Biochemist: What surface does this nanobody cover on its target, a Hedgehog/Intein (Hint) domain-containing protein from Jannaschia?

The target sequence is MSQPRIFAAPSANPETDVAPRPKRVSPDVEPAPRRVPALDAGPEALPCLHAGVRVQTPDGAVLVEVLKAGQRVVLHGGQEATLTNVERFVISRPDWAYRAPTWPIRVPVGALGNTAPLRLSPGMRVLLQGPAVSERCGGEVLVAIRDLVGIGGIARDRPLSDIRYFQLSLPDHALLSVEGAYCETAPAGPRLVRPEAERGAARIAFASMSGRPLLE

The starting nanobody is QVQLQESGGGLVQPGGSLRLSCAASGDFIRILYMGWYRQAPGHQRELVAVKYSTGSEIYTESVKGRFTISRDNARKMVYLQMNSLKPEDTAVYYCNAFVSYRRGYVERERDYWGQGTQVTVSS

Folding the sequences together gives this model.
Amino acid sequence: MSQPRIFAAPSANPETDVAPRPKRVSPDVEPAPRRVPALDAGPEALPCLHAGVRVQTPDGAVLVEVLKAGQRVVLHGGQEATLTNVERFVISRPDWAYRAPTWPIRVPVGALGNTAPLRLSPGMRVLLQGPAVSERCGGEVLVAIRDLVGIGGIARDRPLSDIRYFQLSLPDHALLSVEGAYCETAPAGPRLVRPEAERGAARIAFASMSGRPLLE
Amino acid sequence: QVQLQESGGGLVQPGGSLRLSCAASGDFIRILYMGWYRQAPGHQRELVAVKYSTGSEIYTESVKGRFTISRDNARKMVYLQMNSLKPEDTAVYYCNAFVSYRRGYVERERDYWGQGTQVTVSS
Repeated sequence: MSQPRIFAAPSANPETDVAPRPKRVSPDVEPAPRRVPALDAGPEALPCLHAGVRVQTPDGAVLVEVLKAGQRVVLHGGQEATLTNVERFVISRPDWAYRAPTWPIRVPVGALGNTAPLRLSPGMRVLLQGPAVSERCGGEVLVAIRDLVGIGGIARDRPLSDIRYFQLSLPDHALLSVEGAYCETAPAGPRLVRPEAERGAARIAFASMSGRPLLE
Repeated sequence: QVQLQESGGGLVQPGGSLRLSCAASGDFIRILYMGWYRQAPGHQRELVAVKYSTGSEIYTESVKGRFTISRDNARKMVYLQMNSLKPEDTAVYYCNAFVSYRRGYVERERDYWGQGTQVTVSS
């Protein structure tokens, strides 16, 4: 029997016994500046998962909207980590109807090796890997999903109701296992796709893996 | 912004009582839950009690039957009545609120924390 339907009760992990709050919050310590985009943009510029996306946990895949601080998640490489924060953002129809840049990006099954369709904020960075990526980019790279629109069926997805974005935070930069794809958390990591020229290389490499030409 | 102001901490003898208070103020739509956490030196911050806007309450096992959380929604206050205090209850107690607020075209939900108030139980 769950108590409130809106949010779950705080939980404890026997191995960590971590409270559901950011572990860096302290009255005596000024918090480190959170890295944000240069624009005073909303969650569409942040690495967010839309409601309905499932995140891998040690106990199975869990809807992102029910996750909270203190819960453990599975990372790229199979390691586990404890969420330090979950921030929820809601953009209602009057606000998103005339702001297409806020709309989620839909990733069809298989486009990133994912086993289910994903809806991601445009600023969500995803891991690209494989021989083509290594050759053109010098190794694995993180690419904002909006930069892959038009490849592999990836497209902006006009909402049917409120946009509900969730930003998950870990103590250090990491990649979440999300339905077989790998998505960035907060804080931002050092593996950024650099200037526009390098973004082009990532797009070309990804297009060659998908077997489709780039759309103009 | 939301601010949380705690009060009521202090020094008390074992078996004694204290009542902690916390007031929430600032720009917000609603408070989804309020609660208390505590942190002893060398330990991680742990949940003590939380009260949801629905009326549900959760307590950590070590304080059940001794501590009672309550809210005054009109005054945006949360209280922790701490009875039968033990030396093990010695810690800095932090007020916590999970708050919905608007910034621009976005409604945000996040935790806010007070500065903490020291509770010391010593013989």

Structural biologist: CDR3 pairs with the target's strand from E87 to I91 and reaches P43, E44 and D95 nearby. CDR1, CDR2 and the framework touch the target's N-terminal stretch. Numbering is sequential along each chain, with no antibody scheme. All structures and binding effects here are computed, not measured.

Biochemist: Take V50L/Y52F/S56K in CDR2. V50 rests on the target's P10, Y52 on its F7, and S56 is free. Is this likely to strengthen binding?

Structural biologist: No, it is probably neutral. The binder shifts and both contacts disappear, suggesting they contribute little. The starting design remains our reference, the best so far.

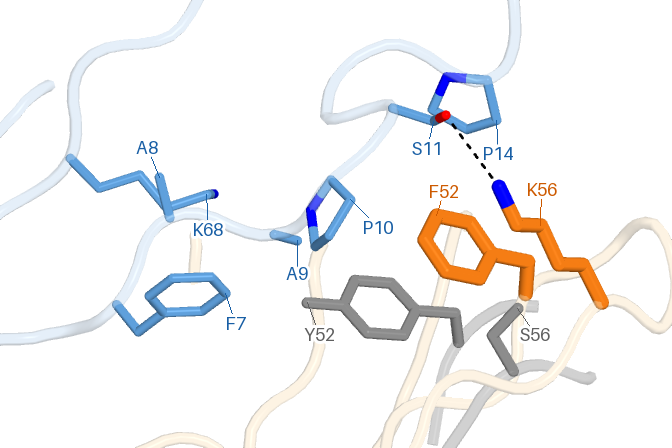
Y52F and S56K near target F7 and P10, with old side chains gray, new ones orange and target residues blue. The close-ups each come from a single predicted structure, whose polar contacts are dashed; the text counts only contacts that most of the models share.

Biochemist: In T54L/V106W/E109W, T54 is free, V106 sits against target P43, F89 and I91, and E109 binds target R88 by backbone and salt bridge. Does complementarity improve?

Structural biologist: No, predicted binding is about unchanged. W106 lies on target G42 and P43, while W109 keeps the backbone bond and covers R88 and V90. New packing, and a salt bridge from binder R110 to target E87, may offset the lost charge pair.

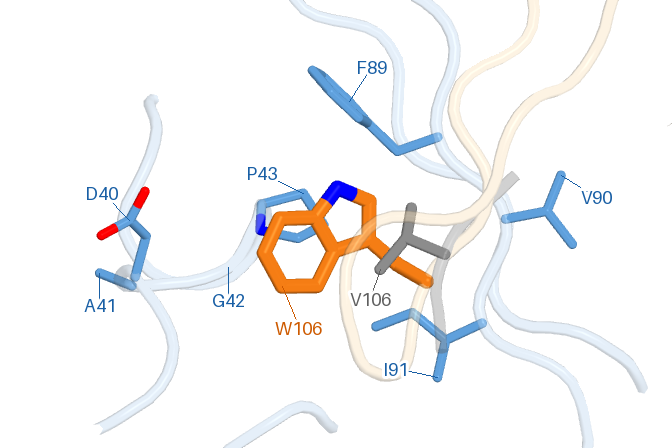
V106W beside target G42, P43 and F89.

Biochemist: Say whether S56A/Y105H/V106I raises binding. Besides the free S56 and packed V106, it changes Y105, which hydrogen-bonds to target E44 and nestles among I91, D95, R99 and T102.

Structural biologist: It doesn't; predicted binding falls, and no reliable complex emerges. The smaller, more polar histidine may fill that pocket poorly, though it isn't tested alone.

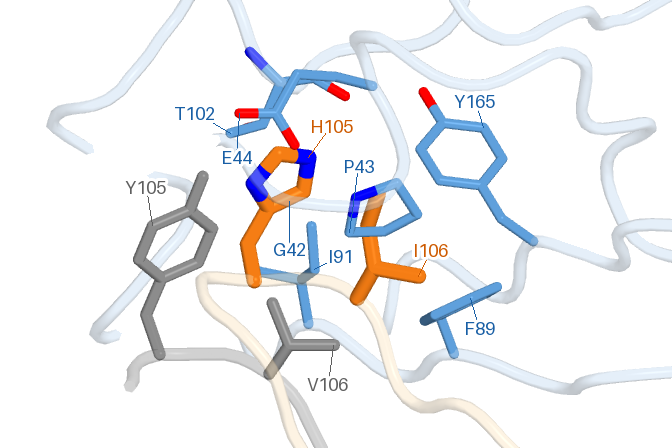
Y105H and V106I overlaid on the reference pose near target P43, E44 and I91.

Biochemist: Is binding worse or better with Y52I/R108S? Y52 touches target F7, and R108 pairs with target E87 while lying across F89.

Structural biologist: Worse, by prediction, with the binder's placement uncertain. Serine would probably reach neither partner of R108, but Y52I could contribute too.

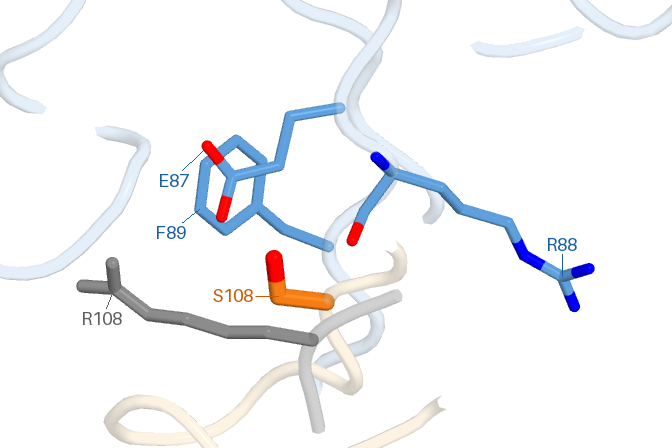
R108S overlaid on the reference pose beside target E87 and F89.

Biochemist: R103 grazes target D40, and D111 has no stable partner. Will the target be bound less tightly after R103Y/D111N?

Structural biologist: No, about as tightly in the prediction. Y103 leans on target D40 and N111 brushes N85, apparently too peripherally to matter.

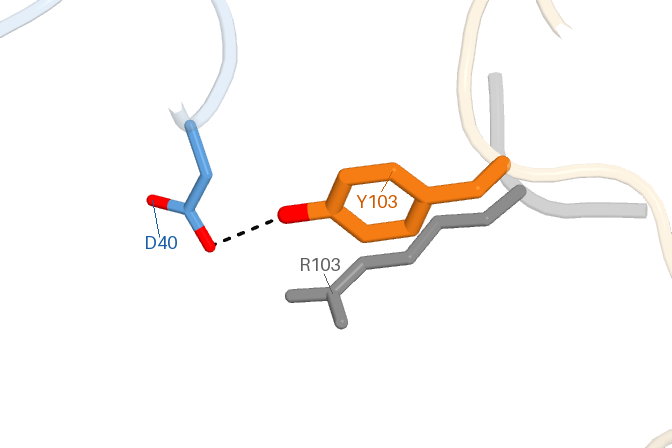
R103Y next to target D40.

Biochemist: Is Y52H/V106I likely to strengthen binding? These are the residues on target F7 and on the P43, F89 and I91 patch.

Structural biologist: No, it probably weakens it, and the pose is unresolved. Both mutants carrying V106I lose ground, but so do both that put something other than phenylalanine in place of Y52, so blame is unclear.

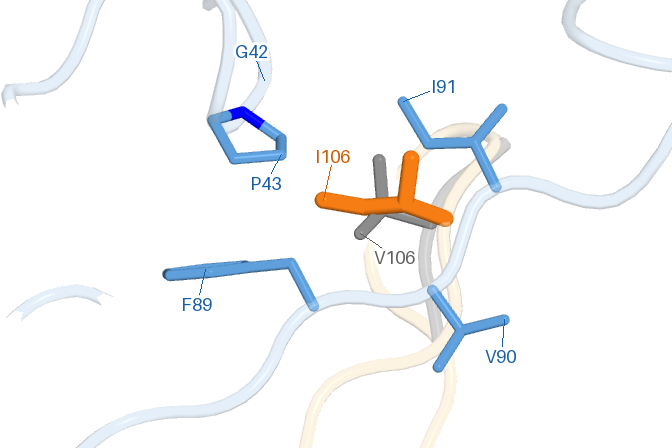
V106I overlaid on the reference pose near target P43, F89 and I91.

Biochemist: L32 makes no lasting contact, and E107 hydrogen-bonds to target V90 through its backbone. Does L32D/E107I improve the fit?

Structural biologist: Yes, predicted binding improves, making this the reference. I107 keeps the backbone bond, D32 is free, and binder R103 gains a salt bridge to target D40. Isoleucine favors strands and may steady the pairing, though the mutations aren't separated.

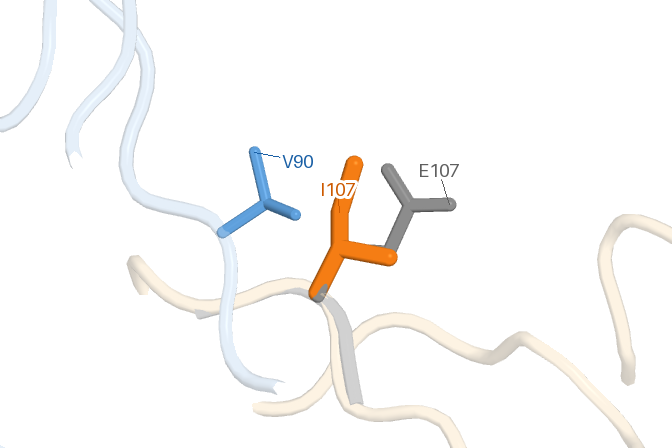
E107I alongside target V90.

Biochemist: Say whether R30Y/R108N/E109L raises binding. R30 is free, while R108 and E109 form salt bridges with target E87 and R88.

Structural biologist: It doesn't; it is predicted to lower it. N108 hydrogen-bonds to target E87 and still touches F89, and L109 keeps the backbone bond to R88. Both salt bridges go, perhaps without enough packing in return.

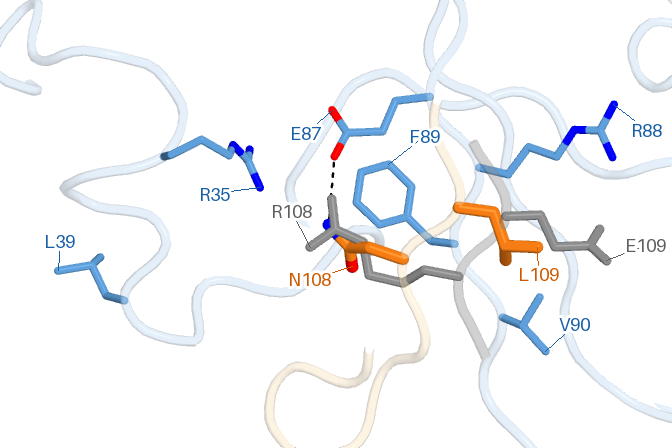
R108N and E109L against target E87, R88 and F89.

Biochemist: Is binding worse or better with Y33E/Y105D/V106M? Y33 now has no steady partner, Y105 fills the pocket by target I91, and V106 adjoins it.

Structural biologist: Far worse in the prediction, with no dependable pose. A likely cause is exchanging a large ring for a short negative side chain beside the target's acidic E44 and D95.

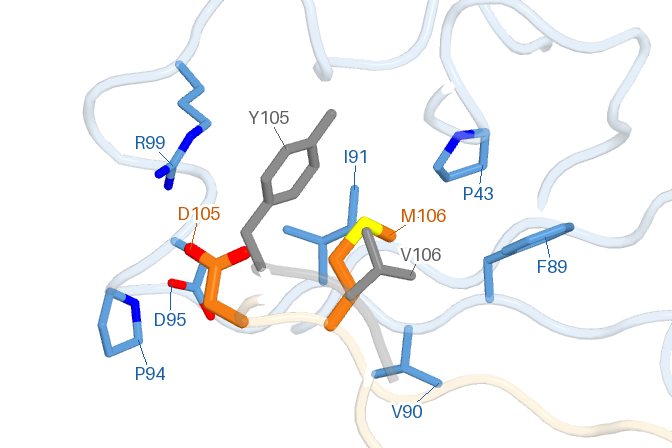
Y105D and V106M overlaid on the reference pose near target I91, D95 and R99.

Biochemist: I29R/D32L/T54Y changes residues with no regular target contact and restores L32. Will the target be held less tightly?

Structural biologist: No, more tightly, as modelled, and this becomes the reference. The new side chains make no steady contact either, so the contacts don't directly explain it. The binder shifts, and its D111 gains a salt bridge with target K68.

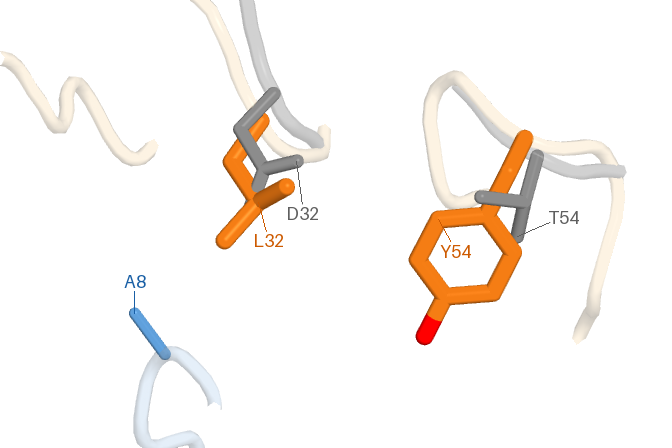
D32L and T54Y near target A8, with the old binder overlaid on the new pose.

Biochemist: Is D27I/F98L/R108I likely to strengthen binding? D27 is free, F98 skims target R88, and R108 still engages target E87 and F89.

Structural biologist: Yes, likely, and we carry it forward. L98 packs against target A12 and R88, and I108 against E87 and F89, so nonpolar packing may substitute for the salt bridge. Binder Y33 also gains a hydrogen bond to target K68, and Q44 reaches target I6 and R72.

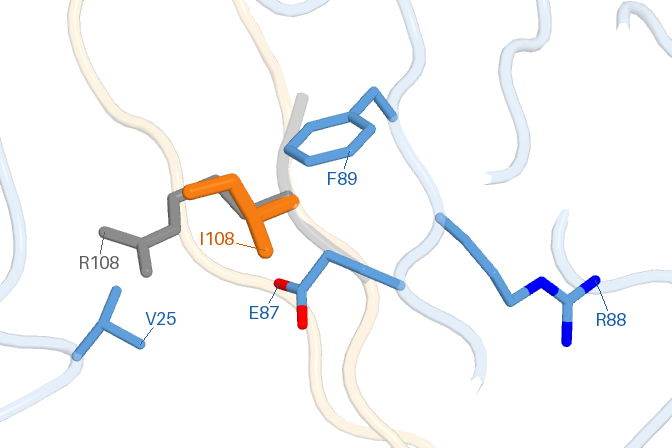
R108I by target E87 and F89, with the old binder overlaid on the new pose.

Biochemist: R110 now forms a salt bridge with target E87, and Y112 is free. Does R110N/Y112F improve complementarity?

Structural biologist: No, predicted binding worsens. N110 only brushes target R24, E87 and R88, and contacts with target R72 and P10 slip away. With isoleucine at 108, R110 may be needed to balance the charge on E87.

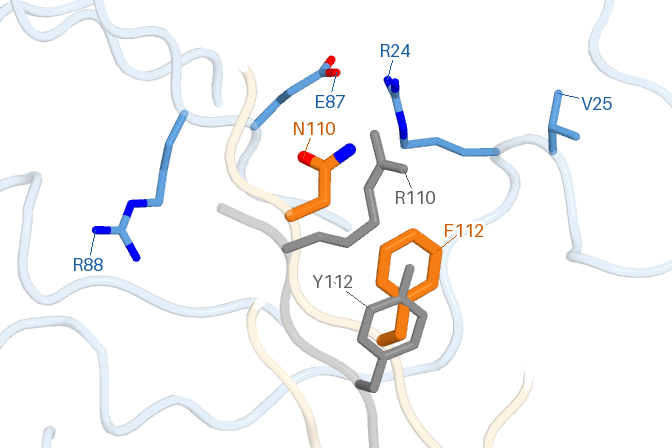
R110N and Y112F near target R24, E87 and R88.

Biochemist: Say whether R30L/Y101F/I108T raises binding. R30 now hydrogen-bonds to the backbone of target D17, Y101 is free, and I108 covers target E87 and F89.

Structural biologist: It doesn't; computed binding drops. L30 loses target D17, T108 loses F89, and binder Q44 and D111 give up packing. Threonine may be too small and polar to cover that ring.

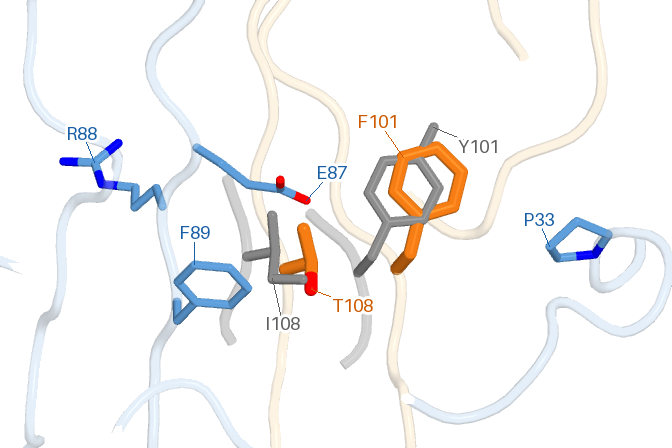
I108T and Y101F with target P33, E87 and F89, the old binder overlaid on the new pose.

Biochemist: Is binding worse or better with R30E/Y54S/I108V? It alters those same contacts at 30 and 108, plus the free Y54.

Structural biologist: Worse, the prediction says. V108 keeps target F89 but loses E87, and binder Y33 and Y37 leave target K68. E30 loses target D17, which it could repel. Both of these mutants remove R30, so shrinking I108 isn't necessarily the cause.

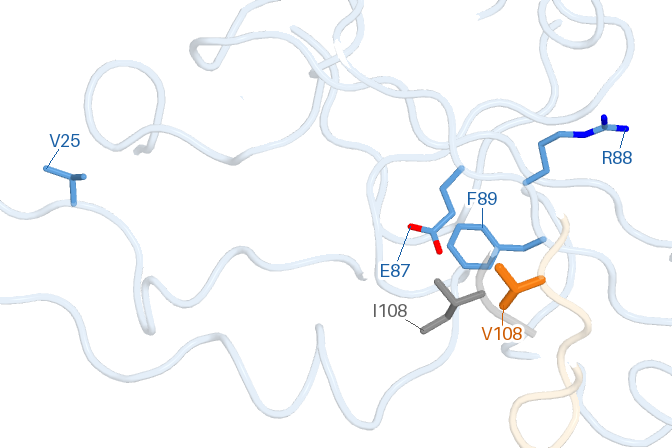
I108V beside target E87 and F89.

Biochemist: Y105 hydrogen-bonds to target E44 from its pocket, and I107 pairs with the backbone of target V90. Will Y105F/I107L loosen binding?

Structural biologist: No, predicted binding is about equal, so the reference stays. F105 loses the hydrogen bond but keeps its packing, and L107 retains the backbone bond while touching target V90. The ring seems to matter more than its hydroxyl.

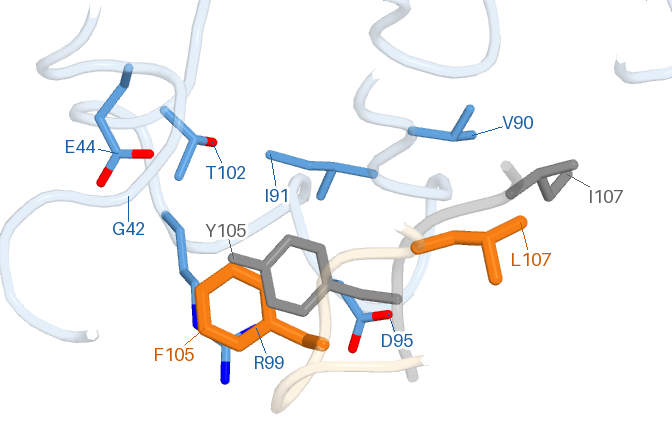
Y105F and I107L among target E44, V90, I91 and R99.

Biochemist: Is R29I/Y33F likely to strengthen binding? R29 is free, while Y33 lies on target P10 and hydrogen-bonds to K68.

Structural biologist: No, it probably weakens it. The binder adopts a different pose, with F33 on target V18 and R21. A purely nonpolar ring may favor that other placement, or losing R29 may matter indirectly.

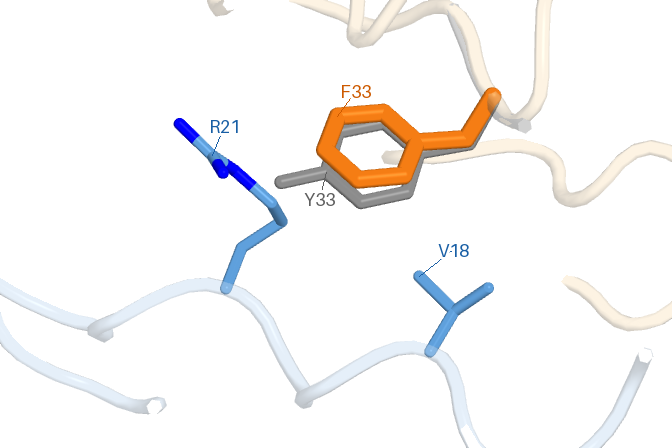
Y33F near target V18 and R21, with the old binder overlaid on the new pose.

Biochemist: Does Y33S/R103Q improve the fit? Y33 has those same partners, target P10 and K68, and R103 now has none.

Structural biologist: Yes, predicted binding improves, giving a new reference. Neither new residue holds a contact, so the Y33 hydrogen bond looks dispensable. The binder lets go of target I6 and P10, and its R45 forms a backbone hydrogen bond with target G70. Removing the ring may let the framework settle there.

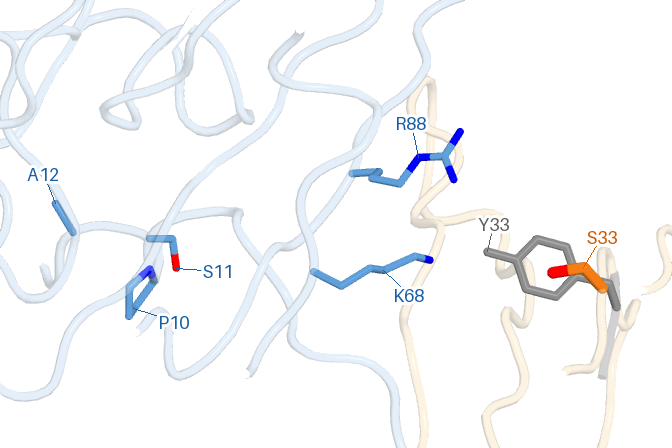
Y33S near target P10 and K68.

Biochemist: Y101 has no stable partner, and D111 packs against target K68 in a salt bridge. Say whether Y101D/D111L raises binding.

Structural biologist: It doesn't; predicted binding falls sharply, and no trustworthy pose remains. Leucine cannot pair with the lysine's charge, and aspartate at 101 might also disturb CDR3.

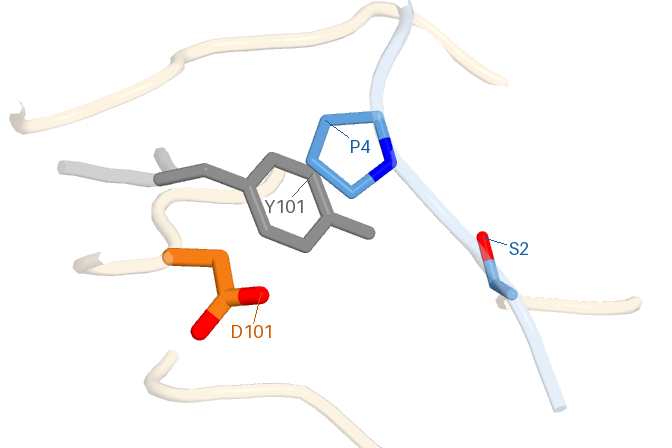
Y101D overlaid on the reference pose near target S2 and P4.

Biochemist: Which design comes out best overall?

Structural biologist: The one carrying D27I/I29R/Y33S/T54Y/F98L/R103Q/E107I/R108I. Its interface is confidently modelled, and its predicted binding is far better than the start's.

Its sequence is QVQLQESGGGLVQPGGSLRLSCAASGIFRRILSMGWYRQAPGHQRELVAVKYSYGSEIYTESVKGRFTISRDNARKMVYLQMNSLKPEDTAVYYCNALVSYRQGYVIIERDYWGQGTQVTVSS

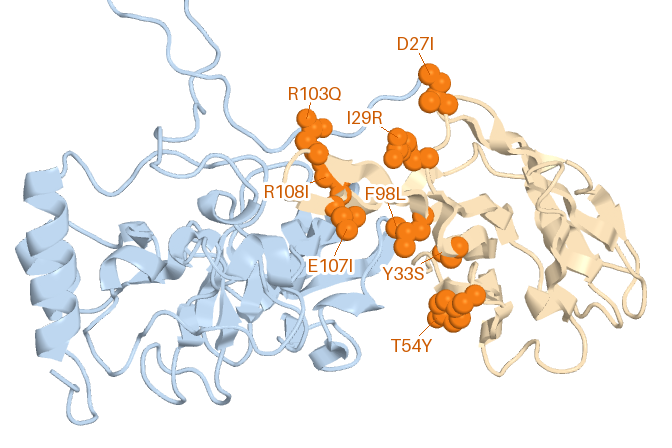
The final complex, with the target pale blue, the binder pale orange and side chains changed from the start as orange spheres.

Biochemist: So what does this target want from a binder?

Structural biologist: The predictions favor a CDR3 whose backbone at 107 and 109 pairs with target V90 and R88. They favor tyrosine or phenylalanine at 105 in the pocket by target I91, and nonpolar side chains at 98, 106 and 108 over R88, P43 and F89. Complementary charges surround that core: binder R102, E109, R110 and D111 meet target D95, R88, E87 and K68. Framework Y37, Q44, R45 and W113 cover the target from K68 to R72, with a small residue at 33, while contacts with the N-terminal stretch appear expendable.

They disfavor histidine or aspartate at 105, side chains smaller than isoleucine at 108, and removing the charges at 110 and 111 once these are paired. Every mutant combines mutations, so these preferences remain inferences.